The binder covers a broad, largely hydrophobic surface of bacterial uridylate kinase, made of exposed strand edges and the helices around them. Two binder strands pair backbone to backbone with target strands, and a long loop lies across the neighboring helices.

Target sequence: MIGGGNIFRGIQGLRGASVQRATGDYMGMMATVINSLALMDTLEKMGVAVRVMSAIPIDRVSEPFILRRAVRHLEKGRLVIFAAGTGNPYFSTDTAAALRGSEVNANLIIKATKVDGVYDKDPMKHTDARKYNEISYYDVIRQRLSVMDTTAFSLCMDNKIPIIVLSLREKGNMRKAIEGQMIGTIVHG

Starting binder, 63 residues: MIKYKLELIVALKFTGKDGKKETVVIQIEDEAVDEAIYKFEMRLVEKLDKALEKHLKENGLNN

This is the structural model for those sequences.
């Protein structure tokens, strides 16, 4: 969860040390705030209108997440970066994305990661594994395929928000998917 | 090797090809092996895909 290698090294420099789960989750949420600010700075230098909204209030560096303000930013053509996950330990970033998507009435959630889609079986173990272009929520559950954590997936399914799983490794994949090109795997009802 | 996670959530709204307003949430999740912080997290994922090509040419996909 944590970006920035120097921060990671500082936190994990003593291998024998352990951190309680909730504290570690808060540390991860703080790391996402750092990453979000780095992205905001980069985007602003490109002339892109952007706002960072944090689930954990950090008044000097971000707006607090307030749903009506997030919606207003989006309506005004601003990108919105949601920082600090849900603001609560024990919830994943998958769940945060699903929650925020549900709250802003997203038409689509894109999970951009190292994998290029959802396969019918583990491609690392089976040379004949095939990537789905699309698959239903029901088939994902029935076949026990991994798309997002269970909480996040259920939230998307219940709110009928399609999910695209695609790879960050190819240039322009996120933009192409938003533009309607068949990239990765789409999961829908 | 120490694994680092880049996690970002970005939302945008734009007018789609059918003229309807669309809202998309993008979750970015990547793990870096420590090669200069994986080239500063893939240069913040190629400047968030060139700021989603300058926010889909200023908020309209086909304008």
């Amino acid at each position: 969860m944590i970006g920035g290698g120097n921060i990671f090294r500082g936190i994990q420099g003593l291998r024998g040390a352990s951190v309680q789960r909730a504290t570690g989750d808060y540390m991860g949420m703080m790391a996402t705030v750092i990453n979000s600010l780095a992205l905001m700075d980069t985007l602003e230098k490109m002339g892109v209108a952007v706002r960072v909204m944090s689930a954990i209030p950090i008044d000097r560096v971000s707006e607090p997440f307030i749903l009506r303000r997030a919606v207003r930013h989006l309506e005004k053509g601003r990108l919105v970066i949601f920082a600090a996950g849900t603001g609560n330990p024990y919830f994943s970033t998958d769940t945060a994305a699903a929650l925020r998507g549900s709250e802003v009435n997203a038409n689509l959630i894109i999970k951009a990661t190292k994998v290029d889609g959802v396969y019918d079986k583990d491609p690392m173990k089976h040379t004949d594994a095939r990537k789905y272009n699309e698959i239903s929520y029901y088939d994902v559950i029935r076949q026990r395929l991994s798309v997002m954590d269970t909480t996040a997936f259920s939230l998307c399914m219940d709110n009928k928000i399609p999910i695209i799983v695609l790879s960050l490794r190819e240039k322009g994949n996120m933009r192409k998917a938003i533009e309607g090109q068949m990239i990765g795997t789409i999961v829908h009802g | 090797m120490i694994k680092y996670k880049l996690e970002l959530i970005v939302a945008l709204k734009f007018t789609g090809k059918d003229g309807k307003k669309e809202t998309v949430v993008i979750q970015i999740e990547d793990e870096a092996v420590d090669e200069a912080i994986y080239k500063f997290e893939m240069r913040l994922v190629e400047k968030l895909d060139k700021a989603l090509e300058k926010h889909l040419k200023e908020n309209g996909l086909n304008n």

All structures and outcomes here come from a structure prediction model, and none has been tested experimentally. Changes are always in the binder, and each variant is built on the incumbent, the best design so far.

The first variant combines Ile9Tyr, Ile37Val, Leu44Ala and Leu61Trp. Ile9 sits among target Phe82, Thr93, Ala96 and Ala97, Ile37 grazes Asn6, Leu44 covers Ala38 and Leu39, and Leu61 meets Glu179. According to the prediction, it binds no differently from the incumbent. Tyr9 adds a hydrogen bond to the target's Thr93 backbone, perhaps offsetting contacts lost at the other three positions.

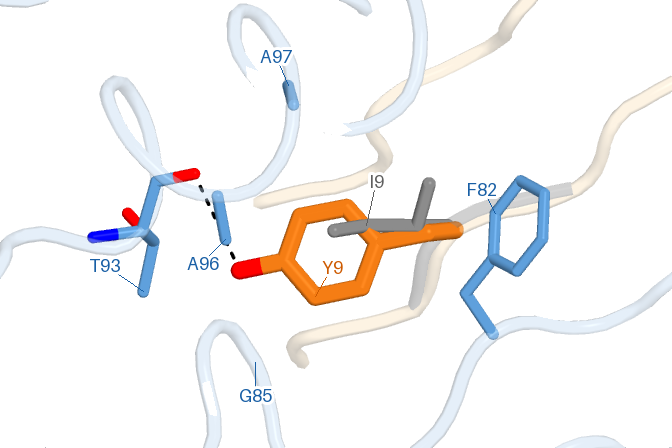
Ile9Tyr near target Phe82, Thr93, Ala96 and Ala97, with the old side chain gray, the new one orange and target residues blue. Only one of the repeated predictions is pictured each time, with dashes for its possible hydrogen bonds; the text goes by what most predictions agree on, which may be fewer bonds.

Next come Lys5Met, Val25Ile and Glu53Gly. Lys5 grazes the target, Val25 pairs with its Leu108 and Ile110 backbone, and Glu53 forms a salt bridge with its Arg175. Predicted binding is on par with the incumbent's. Ile25 reaches target Ala97, Gly101 and Ile109 while the salt bridge disappears, possibly an even trade.

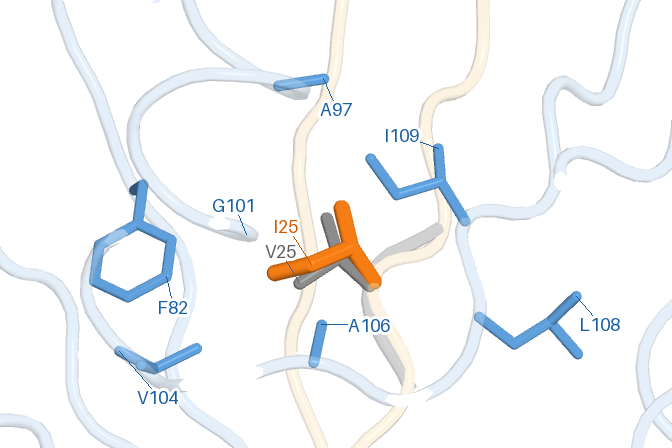
Val25Ile near target Ala97, Gly101 and Ile109.

Leu8Gln, Ala11Met and Leu52Asp replace residues touching, respectively, target Asn35 and Leu39, Leu74 and Phe82, and Ile178. The swap is expected to leave a weaker binder. The pose shifts, Gln8 loses Leu39, Asp52 loses Ile178, and Met11 turns toward Arg100 and Val104. Polar groups probably suit those hydrophobic partners poorly.

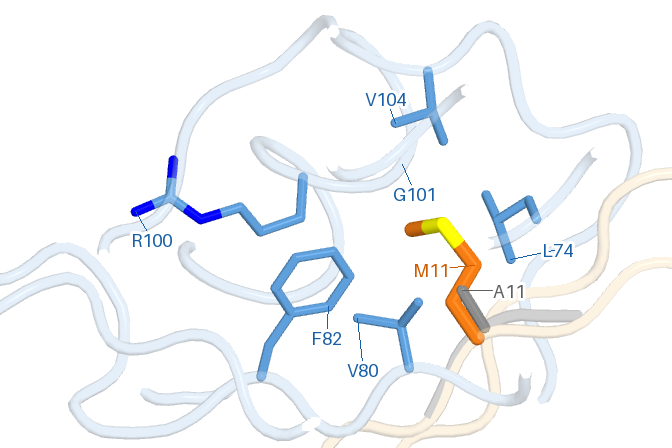
Ala11Met near target Leu74, Phe82, Arg100 and Val104.

Glu7Leu, Lys13Ala and Lys47Glu alter contacts with target Thr93, with Leu74 and Glu75, and with Thr42 and Met46. The model has this variant binding as well as the incumbent. Leu7 trades a hydrogen bond for contact with target Thr32, Ala13 keeps Leu74, and Glu47 keeps both partners. These charges seem dispensable.

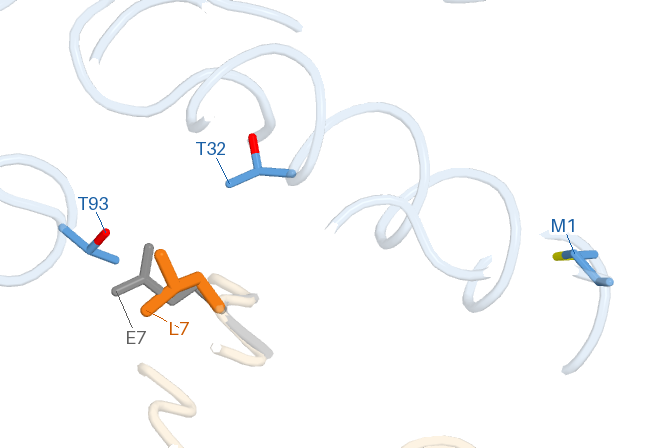
Glu7Leu near target Thr32 and Thr93.

Thr23Ile, Gln27Glu and Glu41Phe follow. On the second strand, Thr23 touches target Ala106 and Gln27 hydrogen bonds to Asp94, while Glu41 has no stable partner. Predicted binding is better, and this variant becomes the incumbent. Ile23 extends to target Leu74 and Val104, plausibly burying more hydrophobic surface. Glu27 reaches Lys111 but sits near the like-charged Asp94, and Phe41 finds no partner. No single change can be credited.

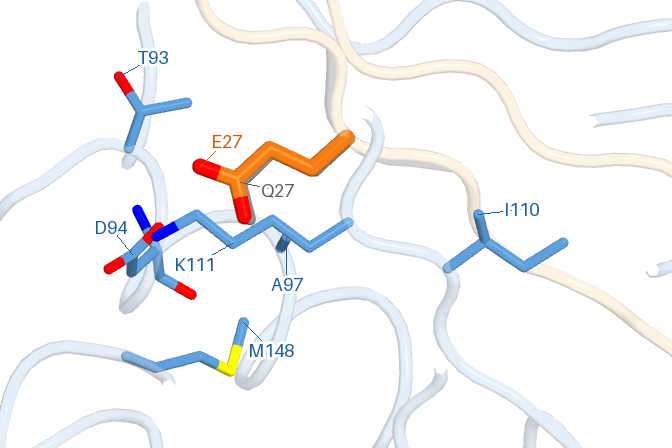
Gln27Glu near target Thr93, Asp94, Ala97 and Lys111.

The next set is Phe14Pro, Val24Thr, Ile28Val and Glu46Pro. The old residues touch, in order, target Ile178, Leu108 and Ile110, Met174, and, faintly, Lys171. The variant is predicted to bind worse. Pro14 and Thr24 keep their partners, Val28 moves to target Leu168, and Pro46 has none. Prolines may strain the backbone, and threonine brings a hydroxyl into hydrophobic surroundings.

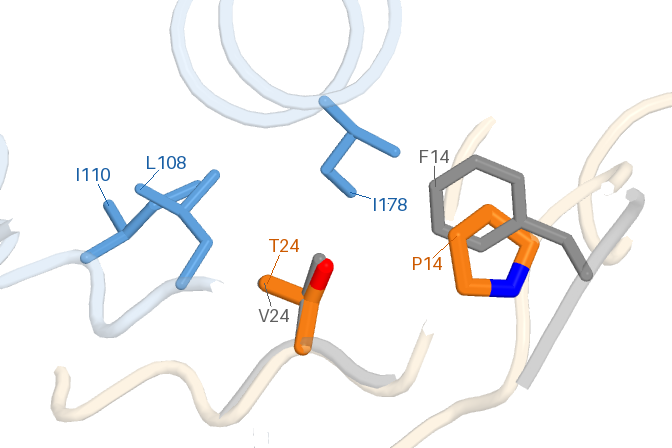
Val24Thr and Phe14Pro near target Leu108, Ile110 and Ile178.

Ile9Leu, Lys13Arg, Ile23Met and Asp30Glu act on residues beside target Phe82, Leu74, Val104 and Arg169, respectively. The computed result is an equally good binder. Leu9 loses target Thr93, Arg13 adds Glu75, Met23 adds Asn105, and Glu30 keeps the Arg169 salt bridge. Similar chemistry apparently does similar work.

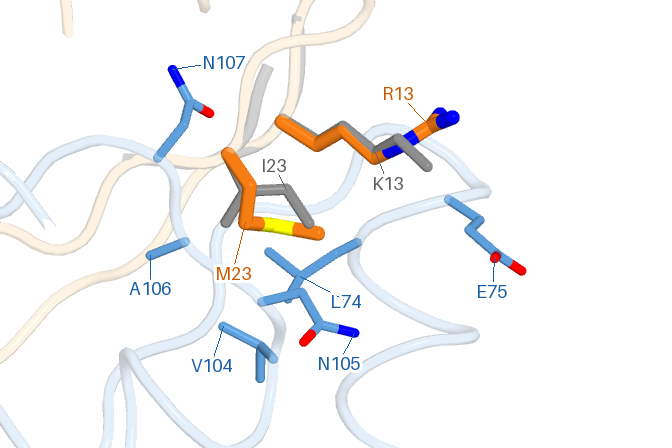
Ile23Met and Lys13Arg near target Leu74, Glu75, Val104 and Asn105.

Val10Leu, Ala11Val and Val24Ile enlarge strand residues that lie, in turn, loosely by target Ile81, against Phe82, and against Leu108 and Ile110. Modelled binding matches the incumbent's. The new side chains engage target Ile81, Leu74 and Ile178, but binder Ile23 loses Leu74, so the contacts may be merely redistributed.

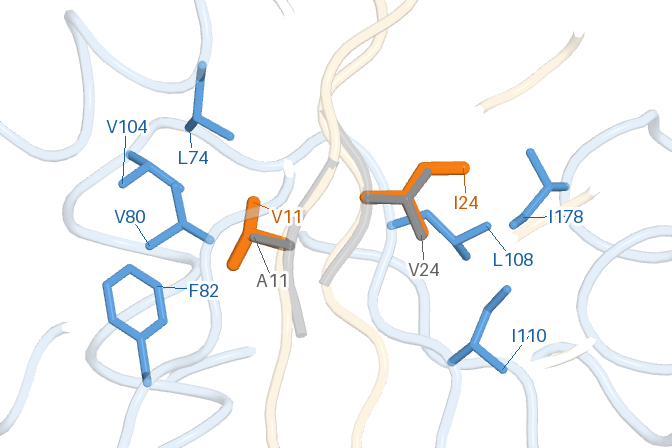
Ala11Val and Val24Ile near target Leu74, Phe82, Leu108, Ile110 and Ile178.

Glu29Gln, Met42Glu, Asp49Glu and Ala51Gly come together. Glu29 bridges to target Lys111 but lies near Asp94, Met42 touches Leu168, Asp49 bonds to the Gly172 backbone, and Ala51 meets Val48. The prediction is stronger binding, making this the incumbent. Gln29 replaces repulsion with a hydrogen bond to target Asp94, and Glu49 bonds to the backbone from Gly172 through Arg175, a helix start where negative charge is typically welcome. Together these may outweigh the lost salt bridge and the contacts that Glu42 and Gly51 give up.

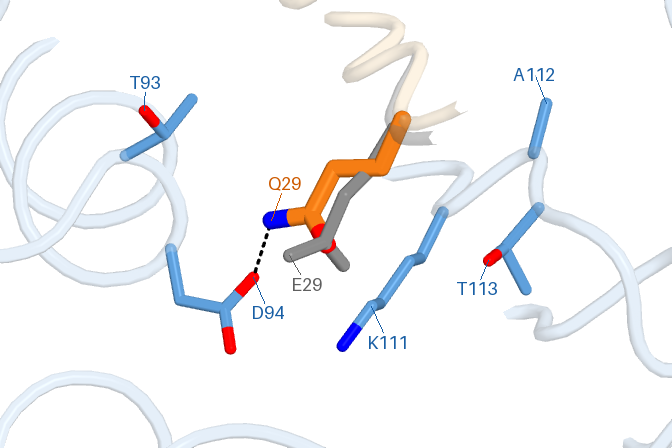
Glu29Gln near target Asp94, Lys111, Ala112 and Thr113.

In Met1Ser, Val10Tyr and Val45Phe, Met1 is free, Val10 grazes target Leu39 and Ile81, and Val45 rests against Leu168 and Met174. The swap should leave a far weaker binder, by the model's estimate. Tyr10 meets target Leu79 and Ile81, Phe45 trades both partners for Leu39, and the pose shifts. The rings are probably too bulky here.

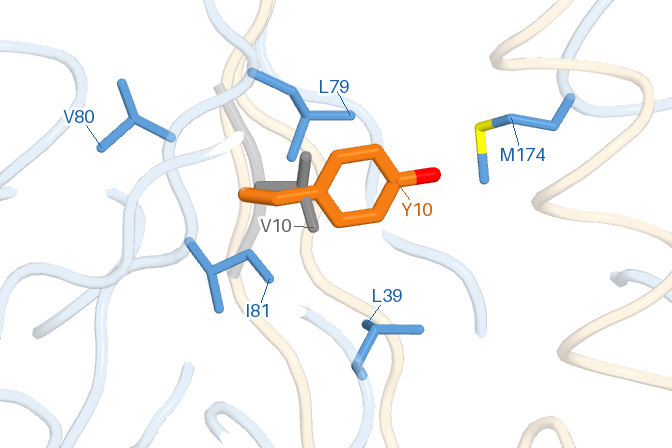
Val10Tyr near target Leu39, Leu79 and Ile81.

Leu6Ile, Leu8Ile, Leu12Ile and Asp30Glu follow. The leucines cover target Asn35, Leu39 and Ile178, and Asp30 pairs with Arg169. The variant is predicted to bind worse. Both Ile6 and Ile8 retreat from target Asn35, Ile12 swaps Ile178 for Leu79, and the salt bridge goes. Branching nearer the backbone may spoil the fit.

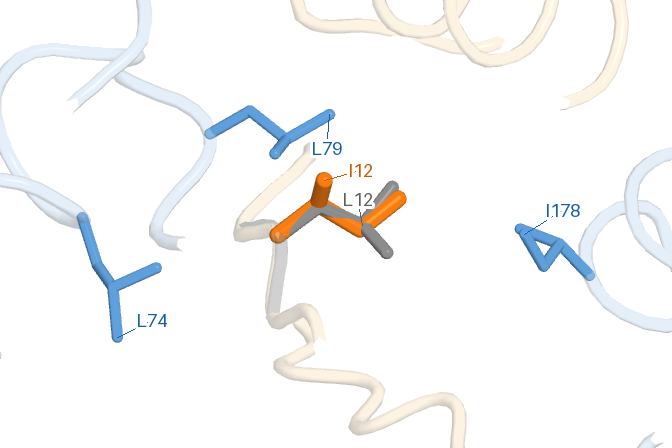
Leu12Ile near target Leu79 and Ile178.

Next are Asp30Leu, Glu42Met and Lys50Glu. Asp30 touches target Leu168 and Arg169, Glu42 is free, and Lys50 grazes Met46. Computed binding improves, and this variant takes over as incumbent. Leu30 keeps target Leu168 without the salt bridge, the restored Met42 brushes it too, and Glu50 stays peripheral. A hydrophobic cover may suit Leu168, though the contacts explain little.

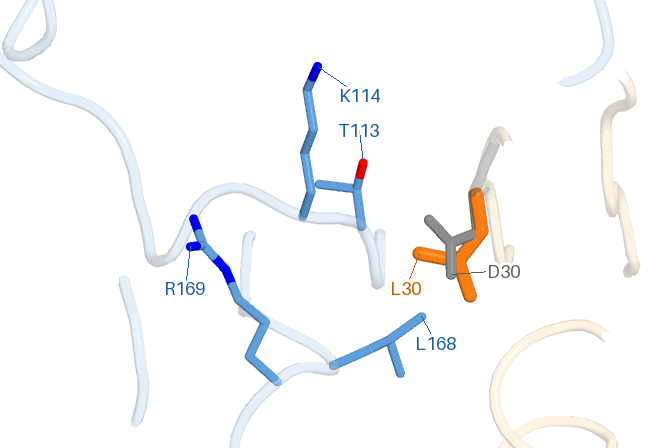
Asp30Leu near target Leu168 and Arg169.

Ile2Met, Glu53Lys and Leu61Met change a free residue and the partners of target Arg175 and Glu179. An equally good binder is expected. Lys53 still touches Arg175, and neither methionine engages the target. The salt bridge again looks dispensable.

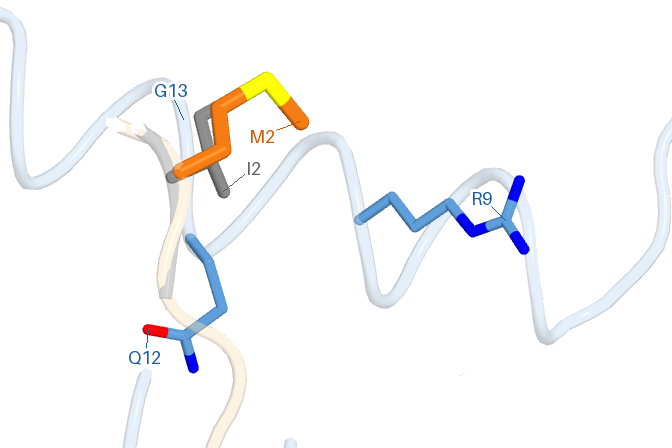
Ile2Met near target Arg9, Gln12 and Gly13.

Lys20Glu, Val33Glu and Asn59His involve two free residues and one skimming target Gly77. The variant is predicted to bind no differently. His59 hydrogen bonds to the Gly77 backbone, probably too peripheral a contact to matter, and both glutamates stay free.

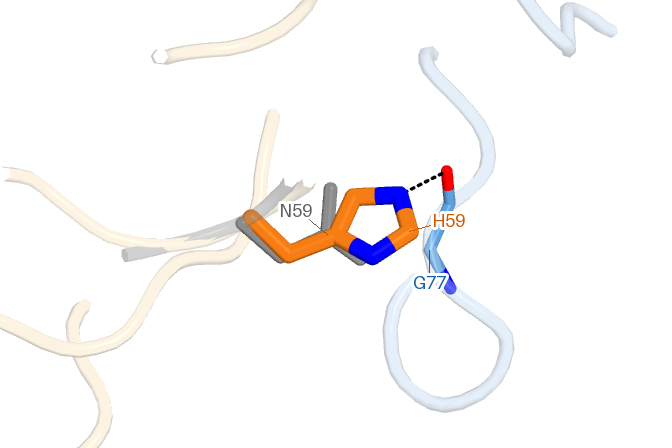
Asn59His near target Gly77.

Ile26Arg, Glu46Ala and Leu56Pro replace residues that cover target Ile110 and Met174, bridge to Lys171, and touch Ile178. Predicted binding is far worse. The model cannot place the binder reliably, so new contacts are unknown. Burying arginine's charge is a likely cause, though the proline and the lost bridge may contribute.

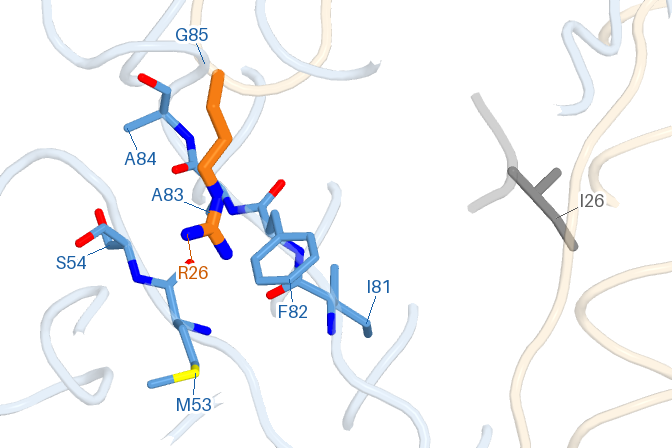
Ile26Arg, laid onto the incumbent's pose, near target Met53, Ile81, Phe82 and Ala83.

Lys47Tyr, Glu53Ile and Lys54Arg alter loop residues against target Thr42 and Met46, Arg175, and Gly47. The swap is expected to leave binding level. Tyr47 and Ile53 keep their neighbors, and Arg54 bonds to the target's Met46 backbone. These positions appear permissive.

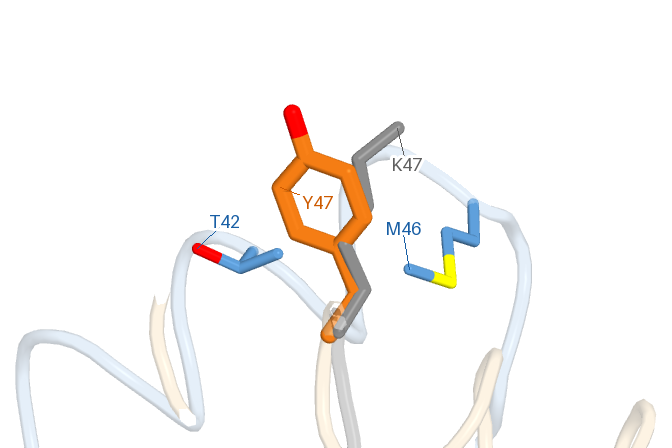
Lys47Tyr near target Thr42 and Met46.

With Glu7Asn, Ala11Tyr and Leu48Tyr, the old partners are target Arg9 and Thr93, Phe82, and Leu39 and Met174. The model predicts that this variant binds worse. Asn7 loses its polar bonds, Tyr48 adds target Leu43, and Tyr11 reaches Arg100 and Val104, as Met11 did. Despite the extra contacts, the rings may crowd the interface.

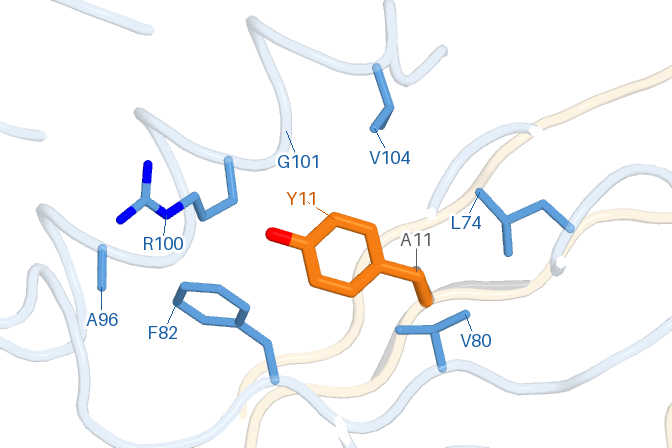
Ala11Tyr near target Leu74, Phe82, Arg100 and Val104.

Leu8Ile, Lys13Gln and Leu48Gln change residues touching target Asn35 and Leu39, Leu74, and Leu39 and Met174. Modelled binding falls below the incumbent's. Ile8 and Gln13 keep their partners, but Gln48 loses Met174. That hydrophobic site probably prefers leucine, although Leu8Ile has also appeared in a predicted loss before.

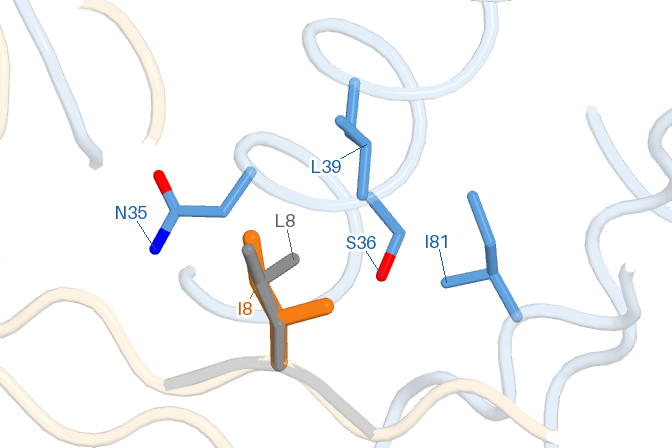
Leu8Ile near target Asn35 and Leu39.

The best design overall is the Asp30Leu, Glu42Met and Lys50Glu variant, which also carries Thr23Ile, Gln27Glu, Glu41Phe, Glu29Gln, Asp49Glu and Ala51Gly. It is predicted to bind far better than the start, with a confidently modelled interface.

Final binder: MIKYKLELIVALKFTGKDGKKEIVVIEIQLEAVDEAIYKFFMRLVEKLEEGLEKHLKENGLNN

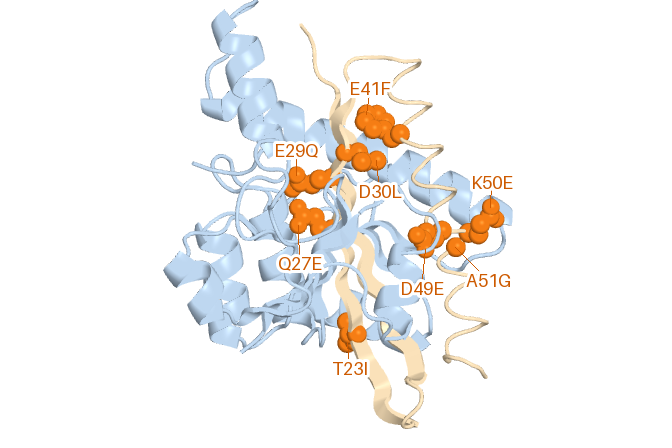
The final complex, with the target pale blue, the binder pale orange and side chains that differ from the start as orange spheres.

The predictions favor a binder that pairs one strand with target Val80 and Phe82 and another with the stretch from Asn107 to Thr113. Since changes came in groups, individual preferences remain inferences. Medium hydrophobic side chains suit binder positions 23, 24, 26 and 30, against target Leu74, Leu108, Ile110, Met174 and Leu168, and leucines suit 8, 12, 48 and 52, against Leu39, Met174 and Ile178. Position 9 accepts several hydrophobic shapes, while 11 is best kept small. Polar contacts look most useful as a neutral hydrogen bond donor at 29, facing target Asp94, and a glutamate at 49, facing the helix start. Positions 13, 47 and 53 tolerate variety. The predictions argue against aromatic rings at 10, 11, 45 and 48, polar or charged groups in the hydrophobic contacts, and prolines along the interface.